Student: What is the starting design, and how does it sit on this HicB-like antitoxin domain-containing protein from the Parcubacteria group?

Target: MAIQKHTKTNVLNLTLTVQVFKEGKYFVSYNPELKVASCGKNIDEAKEKLKEAISGFLKSAKAMNTLDEIMEEAGFSYKKHQWFTPDLLVMDRLSLAF

Starting antibody Fv: VH: EVQLVQSGAEVKKPGSSVKVSCKASGGSFSKYVISWVRQAPGQGLEWMGGINTGLGTINYAQKFQGRVTITADESTSTAYMELSSLRSEDTAVYYCARRPYLDPENSYYSWGQGTLVTVSS VL: NFMLTQPHSVSESPGKTVTISCTRSSGRIYSKSLYWYQQRPGSAPTTVIYRGNKRPSGVPDRFSGSIDSSSNSASLTISGLKTEDEADYYCQSIDARSLTLVFGGGTKLTVL

Co-folded model of the target and the binder:
């Protein structure tokens, strides 16, 4: 026997890193914290599709009671009843000859 | 009160397919998370896959990828699991287990009665 | 992927307490995604613990669940054992990346 109960809104308000790379004639978007990728025909579409993919993944994790595990593995901290992204201090490119 | 009623036992030949249904009784149309779990004779519980009807997402165990199809019909509160290319090793009791989607912190799985599928020549 | 390891069998006398372990092979065990199921012979499983330590309505309070981070394991504890507790017990968790369910191998509890 299961007891069903309505919950408050399922919205998480998160600030997430977005990286976009050009691959041929389309654009690949990537979130390094959660390791989610998407793509689109232009930068804006790639970013919007990434947002949708992340939202779907996190909603699925919440429904399965794995949200805390995913957020902790991604380096988020839980303070004052909300999740905080890791501090992004530097985004850089290195040159390597080999 | 919600009860899960599964379709009846089936005897199948190798190479055929079986489709097992799982219907919630008691008049609820709420969205749910359902898993399909099988148990071969004398063996433990083995997860096959699941569906979240609120989000429309489906996940399959790698072992069954390509042979299992899970669907749901919200209008009848019924979920289905179809397993194709049956082998004798697929002889098992097939269970559905489901819980309400909207309050995952306060819900738990209820189990159907099981459906025996026997695969023999 | 990870495995959940349970003892194959445990036994104990009526009125006593038994603890069934469930150890995760890799990655940290999380209570919020941990379930325990009871299966009596010839019957479907029933949920006895969800979210690591919560009991469904109708499950006696002599059933309890806990997590031990140091051993990376969960435990199902049954106090005041009754003969009707004789059953197979399964723990189950979720692979958080793939959102797939992982079952332990099961433990046969004999009440003698």
């Amino acid at each position: 026997m299961a007891i069903q109960k309505h919950t408050k809104t399922n919205v998480l308000n998160l600030t997430l890193t977005v990286q976009v790379f050009k691959e041929g004639k389309y654009f690949v978007s990537y979130n390094p914290e959660l390791k989610v990728a998407s793509c689109g025909k232009n930068i804006d579409e790639a970013k919007e599709k990434l947002k949708e993919a992340i939202s779907g993944f996190l909603k699925s994790a919440k429904a399965m009671n794995t949200l805390d595990e995913i957020m902790e593995e991604a380096g988020f901290s839980y303070k004052k009843h909300q999740w905080f992204t890791p501090d992004l201090l530097v985004m850089d490119r290195l040159s390597l000859a080999f | 009160e919600v009860q899960l009623v599964q379709s009846g036992a089936e005897v199948k030949k190798p190479g055929s397919s079986v489709k097992v249904s799982c219907k919630a009784s008691g008049g609820s149309f709420s969205k749910y998370v359902i898993s399909w779990v099988r148990q071969a004779p004398g063996q433990g519980l083995e997860w096959m896959g699941g569906i979240n009807t609120g989000l429309g997402t489906i996940n399959y165990a790698q072992k069954f990828q390509g042979r299992v199809t899970i669907t749901a019909d919200e209008s009848t509160s019924t979920a289905y699991m179809e397993l194709s290319s049956l082998r004798s090793e697929d002889t098992a009791v097939y269970y559905c287990a489901r819980r309400p989607y909207l309050d995952p912190e306060n819900s738990y799985y209820s189990w159907g009665q099981g459906t025996l599928v026997t695969v023999s020549s | 992927n990870f495995m959940l390891t349970q003892p194959h069998s445990v036994s104990e006398s009526p009125g006593k307490t038994v603890t069934i372990s469930c150890t995760r092979s890799s990655g940290r065990i999380y209570s919020k995604s941990l379930y325990w199921y009871q299966q009596r012979p010839g019957s479907a499983p029933t949920t006895v613990i969800y979210r690591g330590n919560k009991r469904p309505s109708g499950v006696p309070d002599r059933f309890s669940g806990s997590i031990d981070s140091s051993s990376n394991s969960a435990s199902l504890t049954i106090s005041g054992l009754k003969t009707e507790d004789e059953a197979d017990y399964y723990c189950q968790s979720i692979d958080a990346r793939s959102l797939t369910l992982v079952f332990g191998g099961g433990t046969k509890l004999t009440v003698l």

Tutor: Every structure and outcome here is a computed prediction, with no binding measurements behind it. Numbering is sequential along each chain. VH L55, R99 and Y101 meet a target helix around K59, S60 and A63. VL I94, A96 and L99 cover the target from S60 to I70, while VL R24, R28 and K32 pair with its acidic E69, E72 and D68.

Student: The first step combines VH L102T and VL I94T. Is that bad news for binding?

Tutor: No, predicted binding rises, and this becomes the parent sequence. VH T102 gives up leucine's faint contact with target H6. VL T94 still rests against target M64 and T66, with a smaller, more polar side chain. Both substitutions trim hydrophobic surface, but neither can be credited alone.

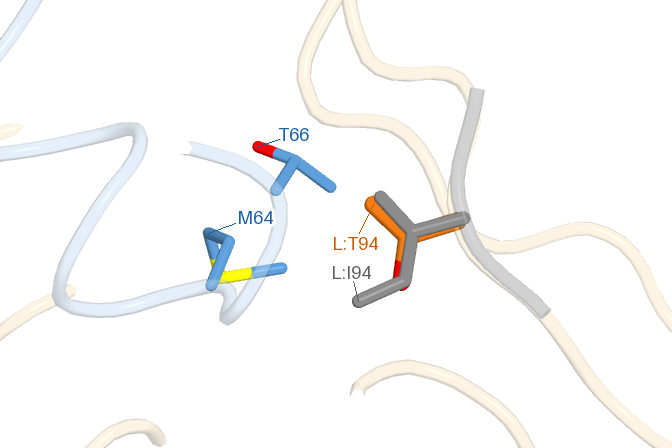
VL I94T beside target M64 and T66, with the old side chain gray, the new one orange and target residues blue. Dashes in these pictures mark polar contacts in a single prediction; the discussion ignores those that don't recur across predictions.

Student: Is the binder improved by VH N52G with VH S107N?

Tutor: It appears not; predicted binding hardly changes, so the parent sequence stays. VH N107 turns a glancing contact with target N65 into a hydrogen bond, while VH G52 loses a light touch on target A63. Gains and losses elsewhere may cancel out.

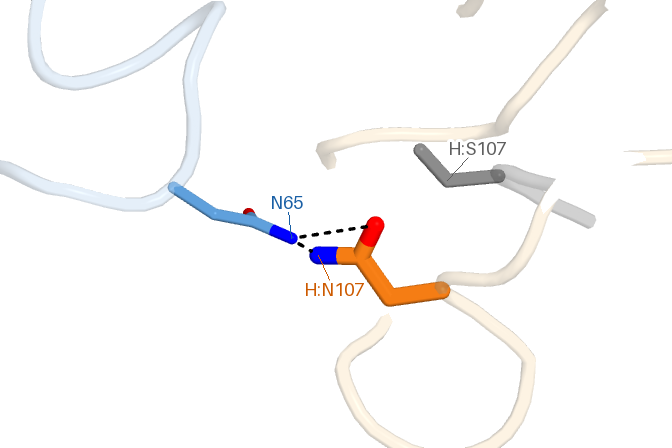
VH S107N beside target N65.

Student: What consequence does VL R97Y have?

Tutor: Predicted binding becomes much weaker. The arginine hydrogen-bonds to the backbone of target L34 and leans on F57. With tyrosine, the antibody cannot be placed reliably, perhaps because a rigid ring cannot reproduce that flexible reach.

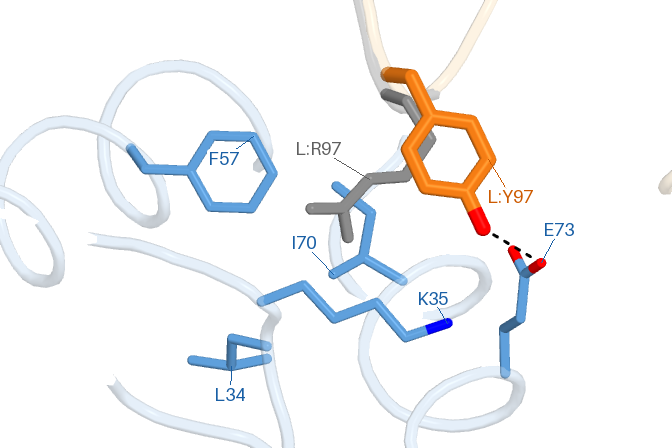
VL R97Y near target L34, K35 and F57.

Student: Real talk, is VL A96I bad news?

Tutor: Yes, modelled binding suffers badly. The alanine nestles among target T66, E69 and I70, and isoleucine yields no dependable complex. A branched side chain probably needs more room than this spot offers.

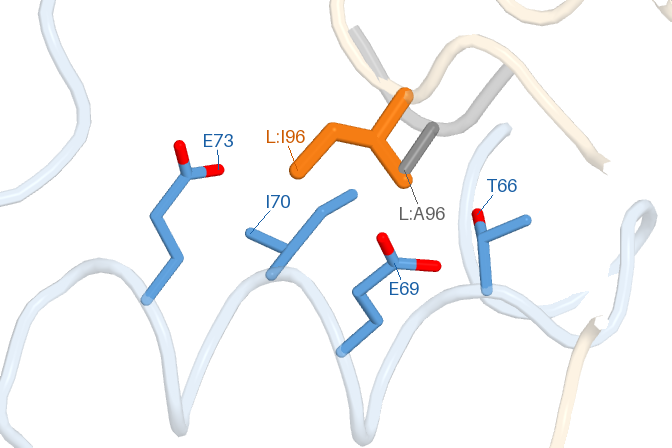
VL A96I among target T66, E69 and I70.

Student: Do VH N52A and VL R97E improve the binder?

Tutor: It appears not; predicted binding worsens sharply, with no trustworthy placement. VH N52 only grazes target A63, so the likelier culprit is losing VL R97: glutamate cannot donate its hydrogen bond to the target L34 backbone. The pairing leaves that an inference.

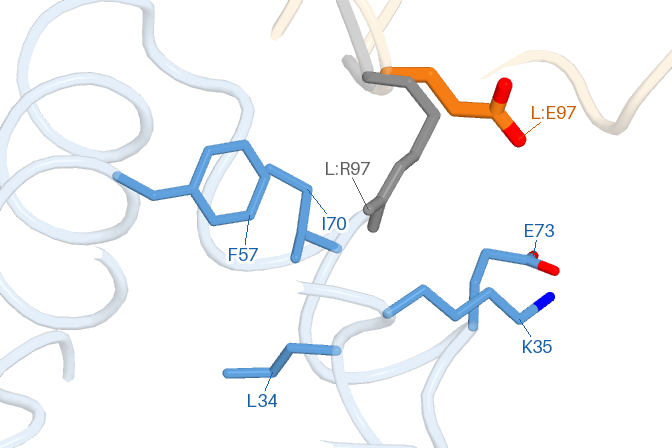
VL R97E near target L34, K35 and F57.

Student: What does VL A96K do to binding?

Tutor: It is predicted to become far weaker, and the binding geometry is uncertain. Lysine might seem a partner for target E69, but, like isoleucine, it probably overfills the space alanine occupies against T66 and I70.

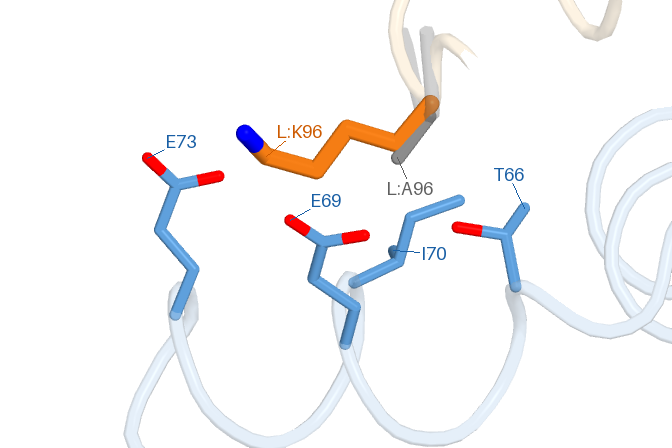
VL A96K among target T66, E69 and I70.

Student: Do VL Y30R and VL Y35S spell trouble?

Tutor: No, computed binding rises, and both join the parent sequence. VL R30 keeps tyrosine's contact with target E69 and replaces its hydrogen bond to E72 with a salt bridge. VL S35 drops a marginal contact with target N65. Positive charge plausibly suits this acidic helix, though either substitution could contribute.

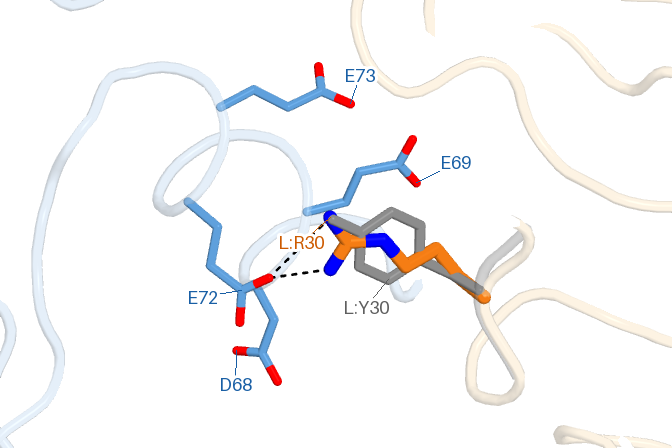
VL Y30R beside target D68, E69, E72 and E73.

Student: Is the binder improved by VH N52I?

Tutor: It appears so; predicted binding strengthens, and the substitution is kept. Where asparagine only brushes target A63, isoleucine lies against S60, A63 and M64. Nearby, VH T57 gains packing and a hydrogen bond with target S60. A hydrophobic side chain seems to fill out this helix face and settle the neighboring loop.

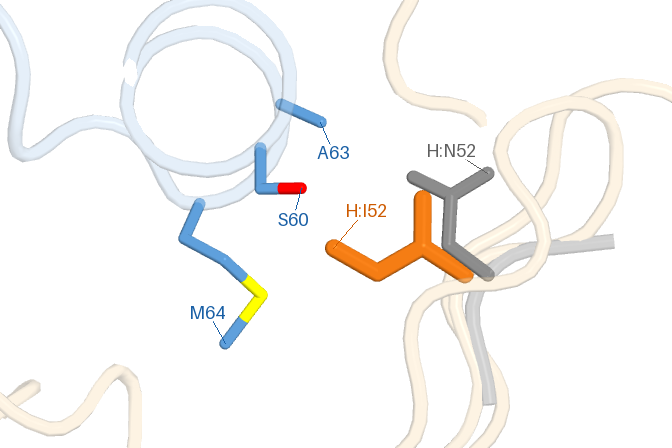
VH N52I against target S60, A63 and M64.

Student: What follows from VL R51N?

Tutor: Predicted binding is essentially unchanged, so arginine stays. Either residue hydrogen-bonds to target N65, suggesting that charge is dispensable here. Added contacts with that asparagine from VH P104 and VL K32 bring no evident benefit.

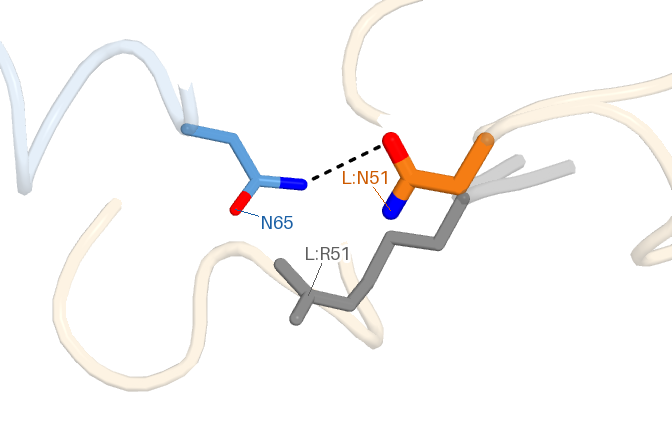
VL R51N beside target N65.

Student: Is VL S33N bad news?

Tutor: No, the prediction is neutral, and serine stays. It skims target M64, N65 and T66, whereas asparagine hydrogen-bonds to the N65 backbone. That bond may only repay the cost of displacing water.

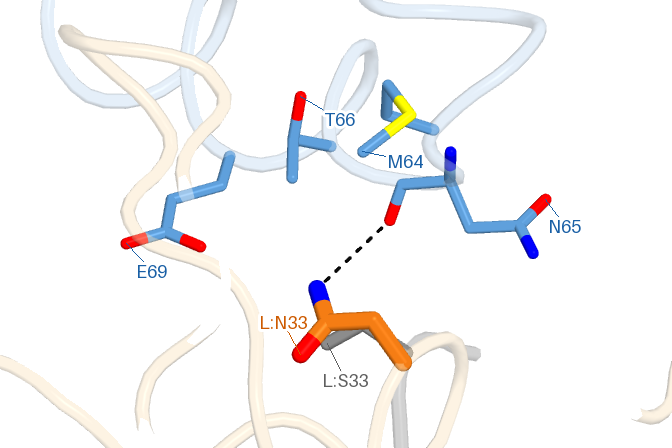
VL S33N near target M64, N65 and T66.

Student: Does VL S33T make a better binder?

Tutor: It appears not; modelled binding holds level, and the parent sequence stands. Threonine, one methyl larger than serine, makes firmer contact with target N65. As with asparagine, closer contact here seems to add little.

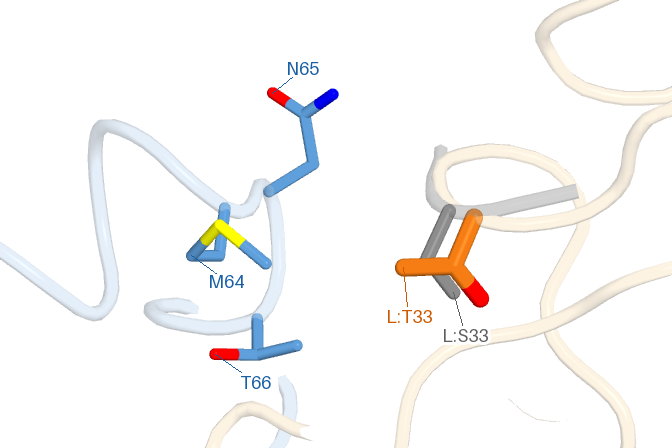
VL S33T near target M64, N65 and T66.

Student: What consequence does a step with VH I52N and VL R30H have?

Tutor: Expected binding becomes much weaker. VH N52 returns to grazing target A63, and VH T57 loses its hold on S60. VL H30 still meets target E69 but, being mostly uncharged, lacks the E72 salt bridge. Both losses probably matter.

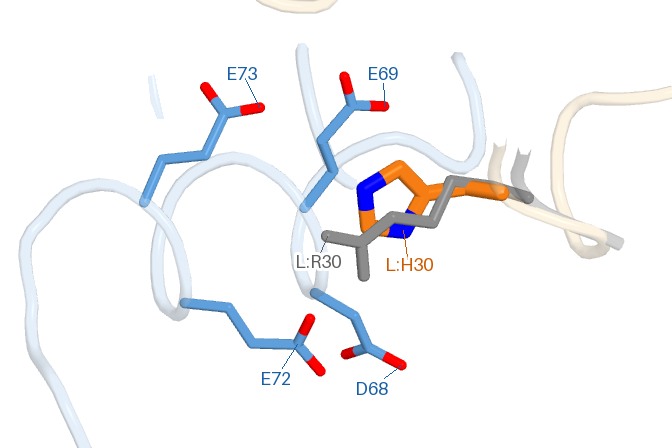
VL R30H beside target E69 and E72.

Student: Do VL R30S and VL A96F hurt?

Tutor: Yes, predicted binding suffers greatly. VL S30 keeps contact with target E69 but forfeits the E72 salt bridge. VL F96 retains alanine's contacts and reaches target E73, yet VL R97 loses its bond to target L34 and sits near the positively charged K35. The ring may displace its neighbor, although this step cannot apportion the blame.

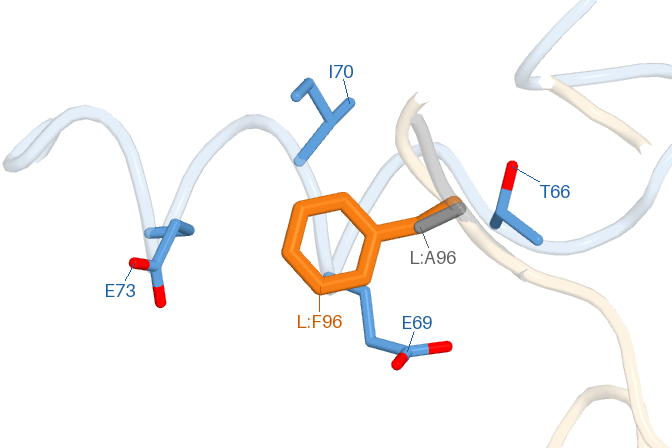
VL A96F among target T66, E69, I70 and E73.

Student: Is VH I52L an improvement?

Tutor: It appears not; computed binding is about equal, and isoleucine stays. Leucine covers the same target residues, S60, A63 and M64, so hydrophobic bulk seems to count more than branching.

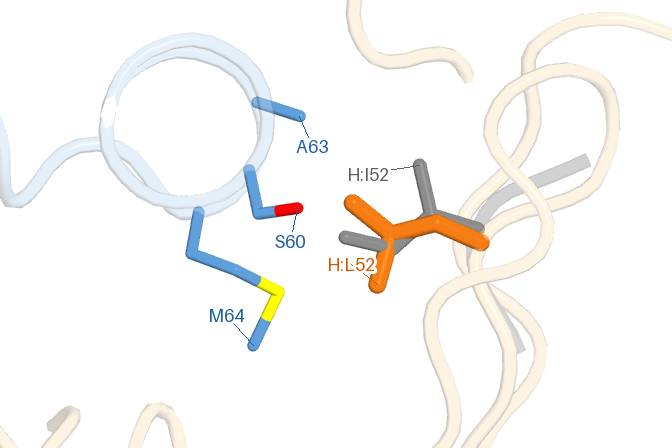
VH I52L against target S60, A63 and M64.

Student: How do VL R28P and VL L99K affect binding?

Tutor: It is predicted to weaken. VL P28 loses the salt bridge to target E72. VL K99 still lies along target S60, A61 and M64 but no longer meets F57, and VH T57 loses its packing against S60. Both the missing charge pair and a charge on a largely nonpolar patch could be responsible.

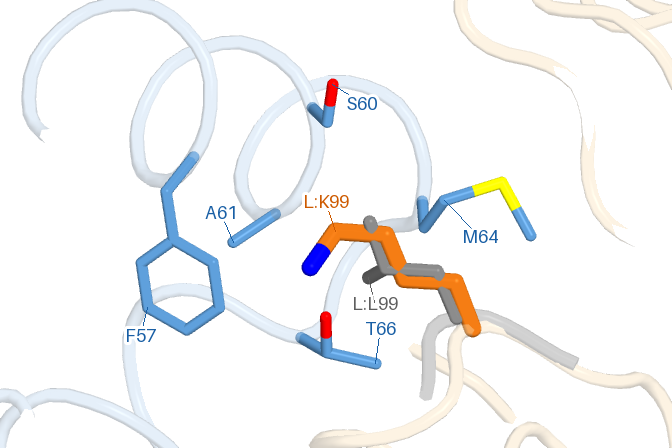
VL L99K near target F57, S60, A61 and M64.

Student: Is VH R99Y bad news?

Tutor: No, it is neutral news in the prediction, and arginine stays. Tyrosine also hydrogen-bonds to the backbone of target A63, so either donor seems to serve. VH V33 gains contact with target A63, while VL T94 loses contact with M64.

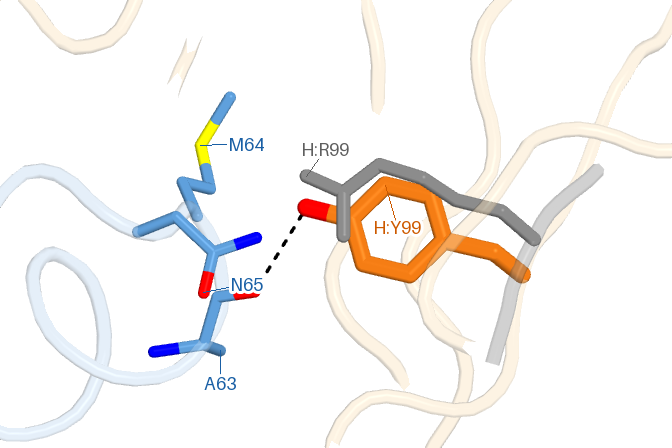
VH R99Y beside target A63, M64 and N65.

Student: Which design comes out best overall?

Tutor: The one carrying VH N52I and L102T with VL Y30R, Y35S and I94T. It is predicted to bind far better than the start, with a confidently modelled interface.

Its sequence: VH: EVQLVQSGAEVKKPGSSVKVSCKASGGSFSKYVISWVRQAPGQGLEWMGGIITGLGTINYAQKFQGRVTITADESTSTAYMELSSLRSEDTAVYYCARRPYTDPENSYYSWGQGTLVTVSS VL: NFMLTQPHSVSESPGKTVTISCTRSSGRIRSKSLSWYQQRPGSAPTTVIYRGNKRPSGVPDRFSGSIDSSSNSASLTISGLKTEDEADYYCQSTDARSLTLVFGGGTKLTVL

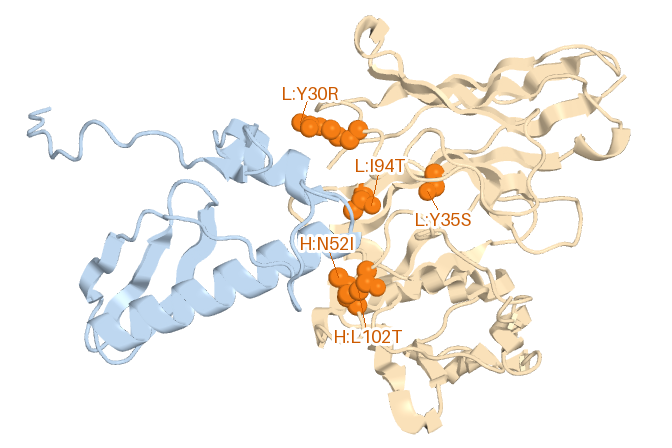
The whole final complex, with the target pale blue, the binder pale orange and side chains that differ from the start as orange spheres.

Student: So what does this target want from a binder?

Tutor: The predictions favor hydrophobic cover for the target helix from F57 to M64, using isoleucine or leucine at VH 52 and probably leucine at VL 99. They favor positive charge facing target D68, E69 and E72, notably arginines at VL 28 and 30, though that evidence comes from paired substitutions. They also favor a small alanine at VL 96, arginine at VL 97 to reach target L34, and a hydrogen-bond donor at VH 99.

Extra contacts around target N65 earn little. The things to avoid are bulk at VL 96, replacing VL R97, and stripping positive charge from beside the acidic helix.